# Designing a minibinder for a CUB domain-containing protein

The binder covered a surface made mostly of β-strands on a CUB domain-containing protein from Clupeocephala, whose sequence here may represent just one domain. That surface offered aromatic and aliphatic side chains, along with backbone groups available for hydrogen bonding.

Target sequence: EWIFFYFVPSLSTIYFVLMYGHVQSPLYPKPYPADLQKQWNLEVPHGYRINLTFTYLDIEHSANCTSDSLMVLYDRKVLGKFCGQRLTDAHHPGLKSILSPGNRLQLVFVTDSSNPDLQPHHGFSAFYQAIGMI

Starting binder, a 90-residue minibinder: DDAVTQTAPLRNPRELLAFARDLLREILNATGDLAKIMNLKPGESIRRTATVRYDGHTYRVVLTVRRSPDDDDDSVYQPRGRLTVTRLDN

Folding the sequences together gives this model.
Amino acid sequence: EWIFFYFVPSLSTIYFVLMYGHVQSPLYPKPYPADLQKQWNLEVPHGYRINLTFTYLDIEHSANCTSDSLMVLYDRKVLGKFCGQRLTDAHHPGLKSILSPGNRLQLVFVTDSSNPDLQPHHGFSAFYQAIGMI
Amino acid sequence: DDAVTQTAPLRNPRELLAFARDLLREILNATGDLAKIMNLKPGESIRRTATVRYDGHTYRVVLTVRRSPDDDDDSVYQPRGRLTVTRLDN
């Protein structure tokens, strides 16, 4: 378990940040809404990297995720673009982790107005944690 | 940053970090509070108090983790907290 501390010697007070967080689609575990654009900017302390692990993903499938998608970026470089329901779908992350090159990570979740199969899709849930750079 | 604290033998940053980590581990292990912290709703808080012996002295340690009422975006949460250390012995 990793906990970041900030030392304040004059005040007998220590501030800390837990090295864990969670992120999920709006309304999760309920189906996500159409016409959504949601962005998250995750950050952990300097000297650490972010390891993002999906516990669930069901985003409406489309060719190359051009309809609904979750995009994961570092410094404007796309680390992954995800959609689909089954672990074997081409753009589904499965149980794989995404490891950022640094202490920040951006997620962008976009949904459009189309729902050709008229089925609910429940979005995603993920955890992230800081890990040491070496 | 003050060079010296007069209330505790916590002048060495490395010793302070080890002390804080051990105290936090003791508090969190006692009740499974990590899971509770990760599931805080906006406006909720957890406060825990322990008494610890370190370097021949007795300390009261108070852990406080509060999720601000304004932190109402339930799509993301990374807990932040405060550990207050008070020397108890004369």
């Amino acid at each position: 378990e990793w906990i970041f501390f900030y030392f304040v010697p004059s005040l007998s007070t220590i501030y800390f940040v837990l090295m864990y967080g969670h992120v999920q689609s709006p309304l999760y575990p309920k189906p996500y809404p159409a016409d959504l654009q949601k962005q998250w900017n995750l950050e952990v302390p300097h000297g650490y990297r972010i390891n993002l692990t999906f516990t669930y993903l069901d985003i409406e499938h489309s060719a190359n995720c051009t309809s609904d998608s979750l995009m994961v970026l570092y410094d404007r470089k796309v680390l992954g673009k995800f959609c689909g329901q089954r672990l074997t779908d081409a753009h589904h992350p499965g149980l794989k982790s995404i490891l950022s090159p640094g202490n920040r990570l951006q997620l962008v979740f976009v949904t459009d107005s189309s729902n050709p199969d008229l089925q609910p899709h429940h979005g995603f849930s993920a955890f992230y944690q800081a890990i040491g750079m070496i | 940053d003050d060079a010296v604290t007069q209330t505790a033998p916590l002048r060495n940053p490395r010793e302070l970090l080890a002390f804080a980590r051990d105290l936090l581990r003791e508090i969190l292990n006692a009740t499974g509070d990590l899971a509770k912290i990760m599931n805080l709703k906006p406006g909720e808080s957890i406060r825990r108090t322990a008494t610890v012996r370190y370097d021949g002295h007795t300390y009261r340690v108070v852990l406080t983790v509060r999720r601000s009422p304004d932190d109402d975006d339930d799509s993301v949460y990374q807990p932040r907290g405060r550990l207050t250390v008070t020397r108890l012995d004369n």

The binder's second helix lay against target I3, F5, F7, I14 and F16. Its third strand paired with the target backbone at S12, I14 and F16, and the preceding loop ran past target L18, H22, Q24 and W40.

All structures and changes in binding were computed by a model, not measured. Each variant was made from the best design so far and compared with it.

## 1. Position 79

P to I at position 79 presumably made the binder inferior to the starting design at binding the target. The loop proline had rested against target L18 and shared a backbone hydrogen bond with it. With isoleucine, the complex could not be modelled reliably. Proline's ring restricts the backbone and may have held the loop in shape, so the starting design stayed.

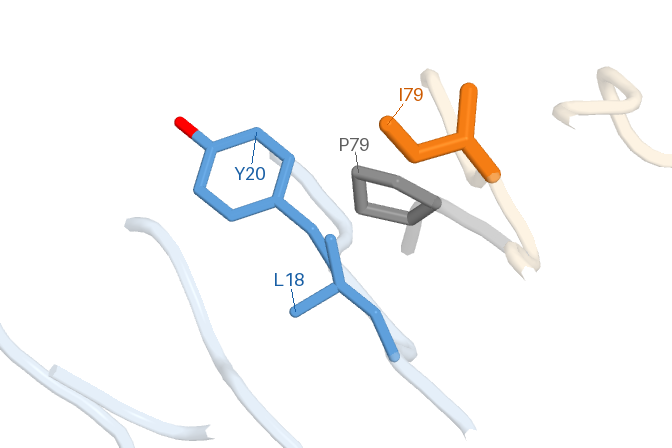
P to I at position 79 beside target L18 and Y20, with the old side chain gray, the new one orange and target residues blue. Throughout, dashed lines are the polar contacts of just the one model drawn; the description keeps to bonds found in a majority of the models.

## 2. Position 77

Under Y to G at position 77, predicted affinity fell sharply. This loop tyrosine had lain against target H22 while their backbones hydrogen-bonded. The variant gave no dependable binding arrangement and was dropped, plausibly because glycine left no ring to meet the histidine.

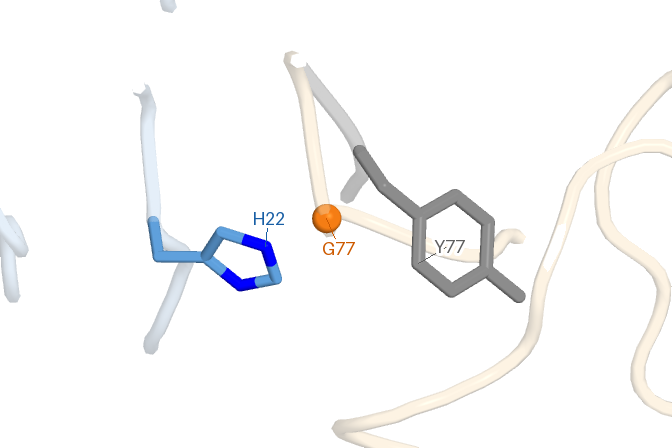
Y to G at position 77, with target H22.

## 3. Position 78

Predicted affinity after Q to E at position 78 was greatly reduced. The loop glutamine had contacted target V17, G21 and Y128, hydrogen-bonding to Y128 and the L18 backbone. The variant's placement was uncertain, and glutamine stayed. Glutamate has a similar shape, but its charge and inability to donate a hydrogen bond probably suited this site poorly.

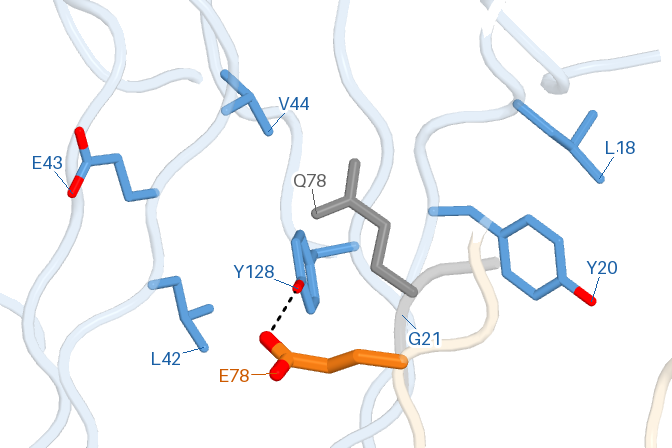
Q to E at position 78, with target residues including L18, G21 and Y128.

## 4. Position 63

The model read L to W at position 63 as a probable loss in affinity. Leucine, on the second strand, had nestled against target F16, whereas tryptophan only grazed it. The bulky ring apparently could not take leucine's place, and it was not kept.

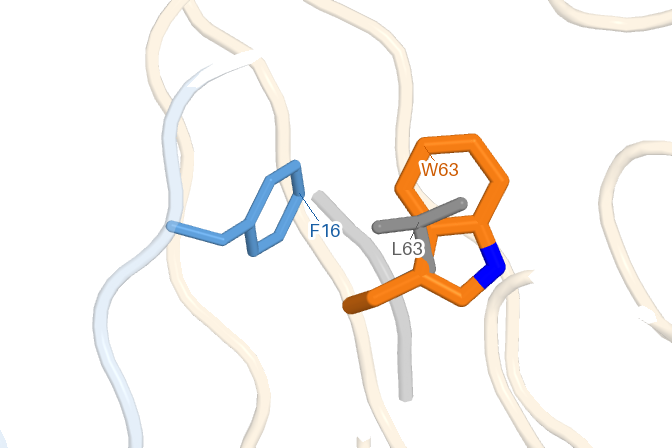
L to W at position 63, with target F16.

## 5. Position 21

Once R to L at position 21 was introduced, the binder was predicted to bind more weakly. On the second helix, leucine made fuller contact with target F5 than arginine had. However, binder L17 shifted from F5 to target I14, and binder L16 lost I14. The local gain may have come at its neighbours' expense, so arginine remained.

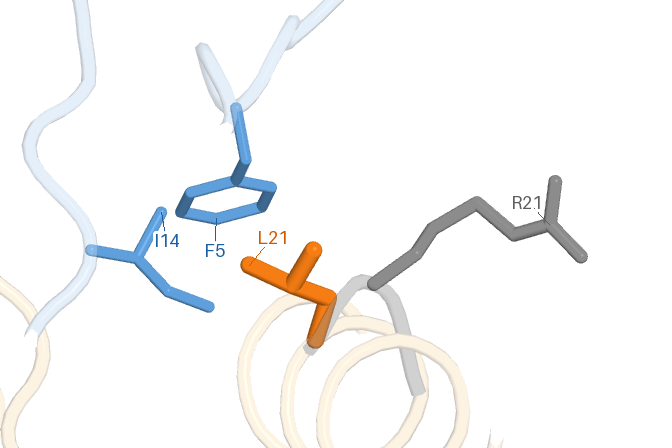
R to L at position 21, with target F5 and I14.

## 6. Position 34

L to T at position 34 presumably left the binder inferior to the best design so far in binding. This third-helix leucine had only brushed target L18, yet the threonine variant could not be placed with confidence and was discarded. So faint a contact did not explain the loss, although a small, polar, β-branched residue might have unsettled the helix.

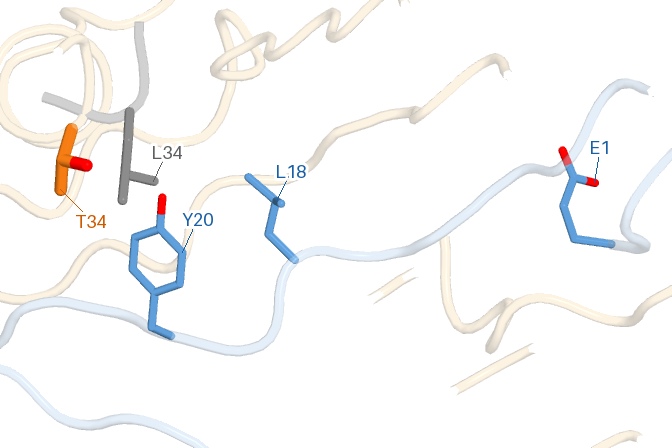
L to T at position 34, with target L18 and Y20.

## 7. Position 76

With V to T at position 76, computed affinity dropped steeply. The loop valine had sat against target V23 and W40, and no trustworthy complex emerged with threonine. Swapping a methyl group for a hydroxyl preserves shape, so the likely problem was polarity in a hydrophobic spot. Valine was retained.

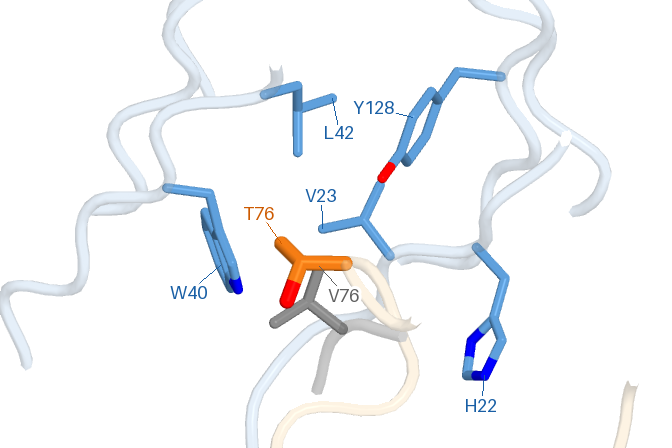
V to T at position 76, laid onto the earlier design's pose, with target residues including V23, W40 and L42.

## 8. Positions 24 and 79

After L to I at position 24 and P to I at position 79, predicted affinity was reduced. L24, on the second helix, had contacted target I3, F5 and F16, while P79 had met target L18. The new contacts could not be established, and the pair was dropped. The proline substitution had already been unfavorable alone, so little could be inferred about position 24.

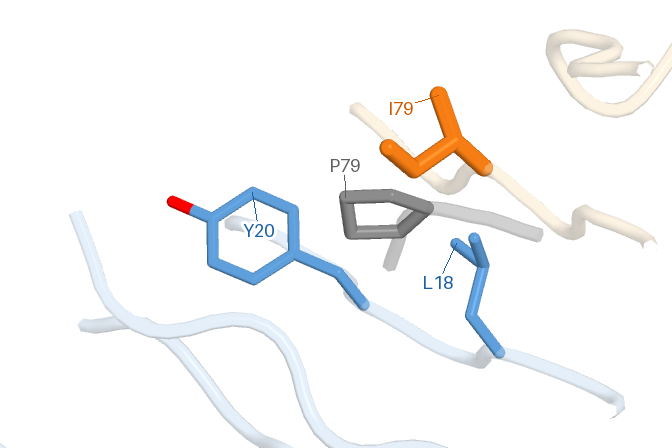
P to I at position 79, with target L18 and Y20.

## 9. Positions 75 and 79

The forecast for S to L at position 75 with P to I at position 79 was a large loss in affinity. The loop serine had touched and hydrogen-bonded to target W40, and shared a backbone hydrogen bond with target Q24. The variant had no reliable placement and was set aside. It fared worse than the proline substitution alone, suggesting that leucine's bulk or lack of a hydroxyl added a penalty.

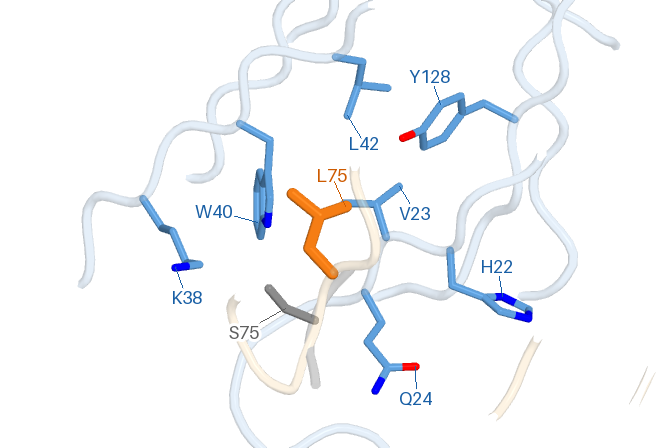
S to L at position 75, with target residues including Q24, K38 and W40.

## 10. Positions 38 and 78

Once M to R at position 38 and Q to L at position 78 were introduced, the binder became much weaker in the prediction. M38, on the third helix, had lain against target Y20 and G21. Arginine brought a charge there, while leucine could not make glutamine's side-chain hydrogen bonds to target Y128 and the L18 backbone. With the complex left uncertain, either could have been responsible, and neither was kept.

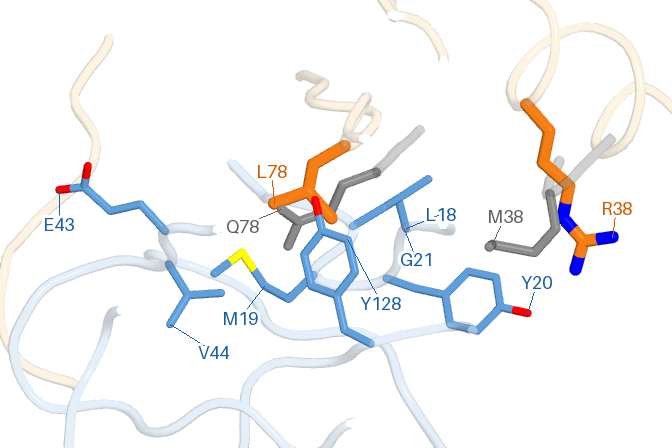
M to R at position 38 and Q to L at position 78, with target residues including L18, Y20, G21 and Y128.

## 11. Positions 24 and 82

L to I at position 24 with R to K at position 82 presumably made the binder far superior at binding the target. Isoleucine kept target I3, F5 and F16 and also reached W2. Lysine, on the third strand, lay against target T13 and Y15 as arginine had. Binder R25 and L28 also gained target W2, and binder L16 gained target L11. Broader helix contact may have helped, but neither substitution could be credited alone. This variant became the best design so far.

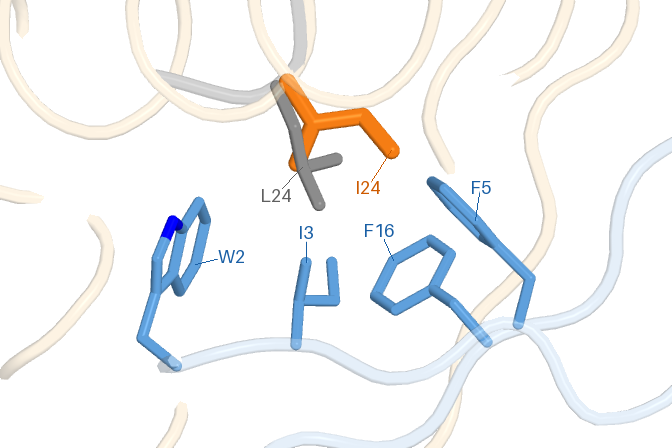
L to I at position 24, with target W2, I3, F5 and F16.

## 12. Position 63

Under L to W at position 63, now in the updated design, predicted affinity moved far downward. Tryptophan again only skimmed target F16, where leucine had fitted closely. The repeat suggested that this site preferred the smaller side chain, and leucine stayed.

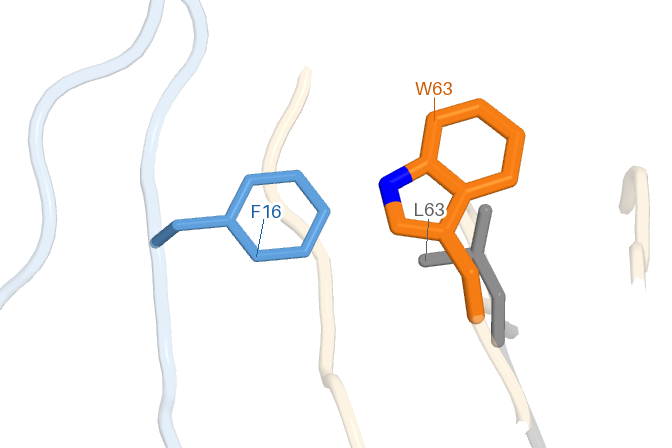
L to W at position 63, with target F16.

## 13. Positions 17 and 79

Expected affinity after L to I at position 17 and P to S at position 79 was heavily reduced. L17, on the second helix, had contacted target F5 and I14, and P79 had met target L18. No convincing complex was obtained, and both substitutions were dropped. Losing proline's rigidity again offered an explanation, but isoleucine's different branching could also have contributed.

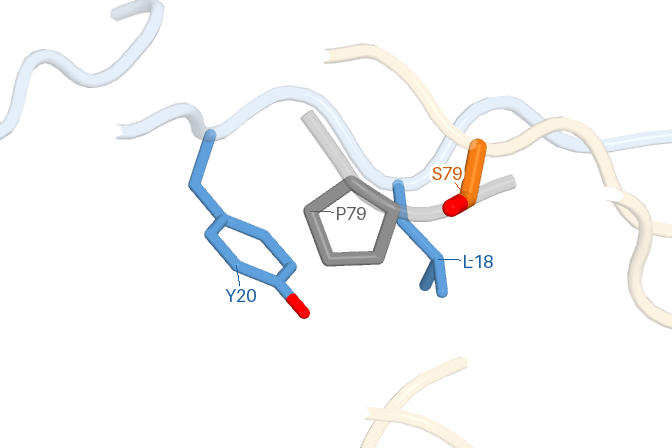
P to S at position 79, with target L18 and Y20.

## 14. Positions 16 and 38

The model read L to M at position 16 with M to V at position 38 as probably making no real difference to affinity. On the second helix, methionine kept target I14 but lost L11. Valine kept target Y20, lost G21 and made a backbone hydrogen bond to H22, while binder Q78 picked up G21. These exchanges may have balanced out, and the pair was not adopted.

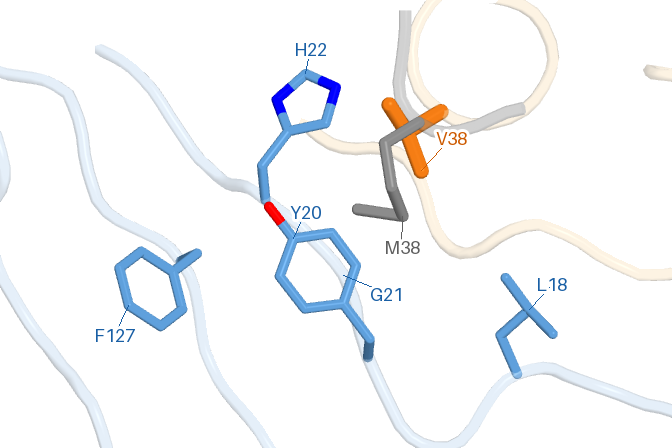
M to V at position 38, with target residues including Y20, G21 and H22.

## 15. Position 77

Once Y to K at position 77 was introduced, the binder was predicted to be far weaker. The backbone hydrogen bond with target H22 survived, but the side-chain contact disappeared. Together with the glycine variant, this suggested that the aromatic ring itself mattered. Tyrosine stayed.

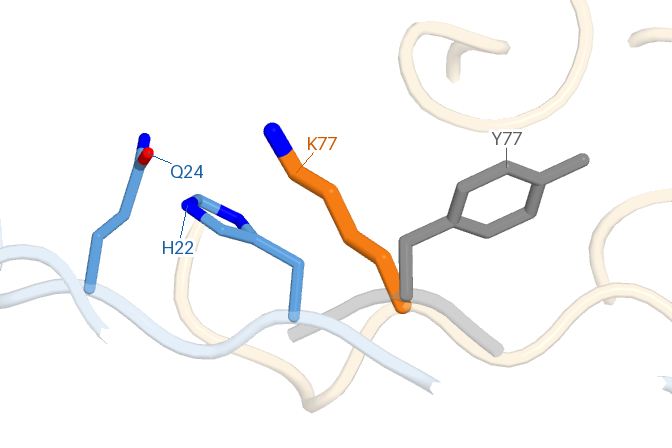
Y to K at position 77, with target H22 and Q24.

## 16. Position 16

L to F at position 16 presumably made the binder superior in affinity to the best design so far. Leucine had touched target L11 and I14, whereas phenylalanine contacted only L11. A broad ring may have covered that hydrophobic residue better, though the contacts alone did not explain the gain. The substitution was carried forward.

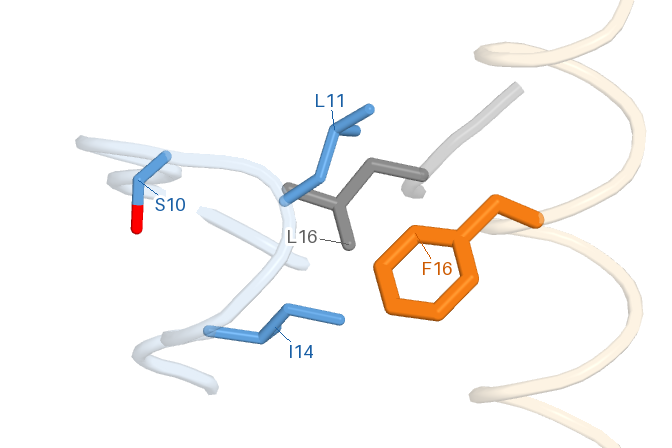
L to F at position 16, with target S10, L11 and I14.

## 17. Position 74

Under D to E at position 74, computed affinity hardly moved. The loop aspartate had made a backbone hydrogen bond to target Q24, which glutamate only brushed. That bond seemed to contribute little, and the charge was unchanged. Aspartate was kept.

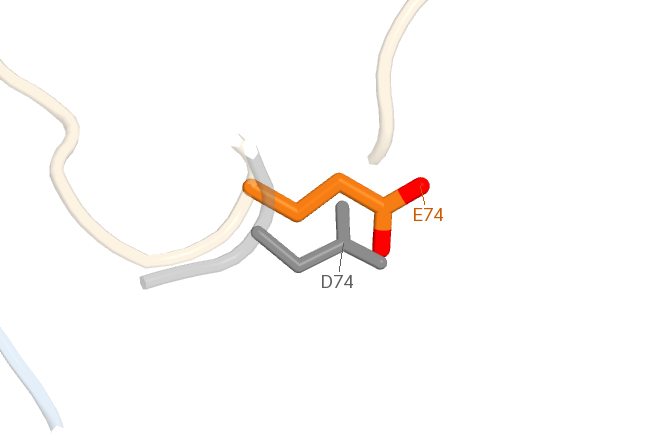
D to E at position 74, with no target residue close enough to be drawn.

## 18. Position 76

Predicted affinity after V to P at position 76 was improved. Proline kept target V23 and W40 and added L42. Binder D72 and D74 replaced D73 in forming salt bridges with target K38, and D74 met target P26, while binder D74 and S75 lost their backbone hydrogen bonds to target Q24. Unlike threonine, proline kept the site nonpolar, and it may also have stiffened the loop in a favorable shape. This variant became the best design so far.

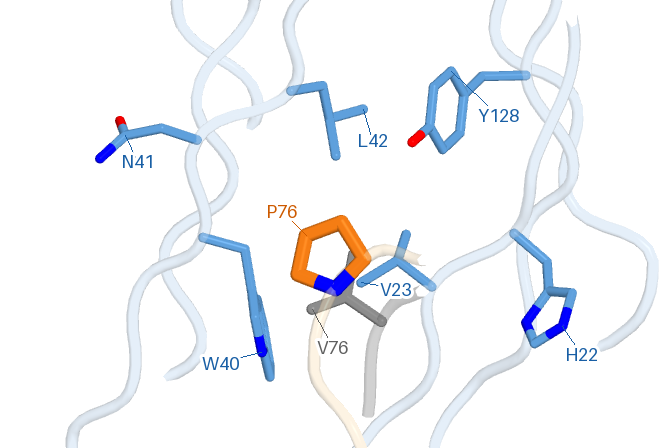
V to P at position 76, with target residues including V23, W40 and L42.

## 19. Positions 24 and 37

The forecast for I to L at position 24 with I to V at position 37 was no real change in affinity. Leucine contacted target I3, F5 and F16, as isoleucine had, and also W2. On the third helix, valine just grazed target L18, like its predecessor. The pair was not adopted, but it suggested that either side chain could serve at position 24, leaving the source of the gain in variant 11 unresolved.

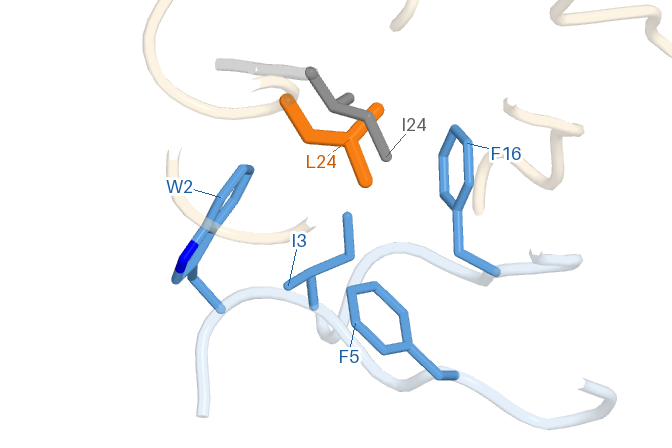
I to L at position 24, with target W2, I3, F5 and F16.

## The final design

Variant 18 was the best overall, with a confidently modelled interface and far better predicted binding than the start. It carried L to F at position 16, L to I at position 24, V to P at position 76 and R to K at position 82.

Final binder: DDAVTQTAPLRNPREFLAFARDLIREILNATGDLAKIMNLKPGESIRRTATVRYDGHTYRVVLTVRRSPDDDDDSPYQPRGKLTVTRLDN

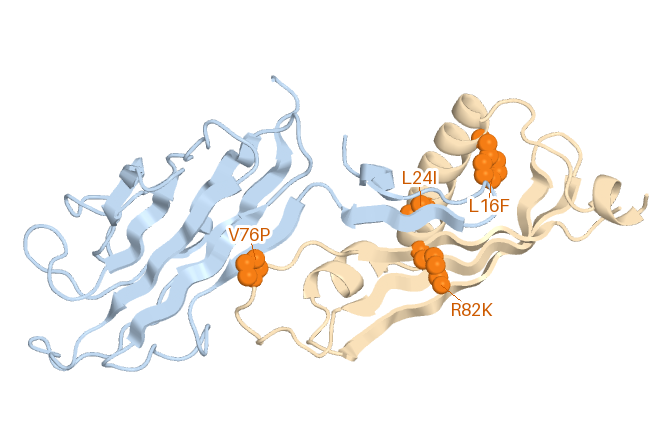
The whole final complex, with the target pale blue, the binder pale orange and the side chains that differ from the start as orange spheres.

## What this target wanted from a binder

The predictions favored hydrophobic side chains over the target's I3, F5, L11, I14 and F16. On the binder, that meant phenylalanine at position 16, isoleucine or leucine at 24, and leucine at 63. Lysine at 82 accompanied a large predicted gain but was never tested alone. The backbone pairing made by binder positions 81, 83 and 85 was present in both the starting and final designs.

The binder's loop was especially sensitive. The predictions favored nonpolar proline at 76 against target V23, W40 and L42, tyrosine at 77 against target H22, glutamine at 78 to hydrogen-bond with target Y128 and the L18 backbone, and proline at 79 against target L18. Acidic residues at 72 and 74 complemented target K38.

The predictions argued against a hydroxyl at binder position 76, removing the ring at 77, a negative charge at 78, replacing proline at 79, and threonine at 34. Nor did they reward hydrophobic surface for its own sake: leucine at 21, tryptophan at 63 and probably leucine at 75 were all choices to avoid.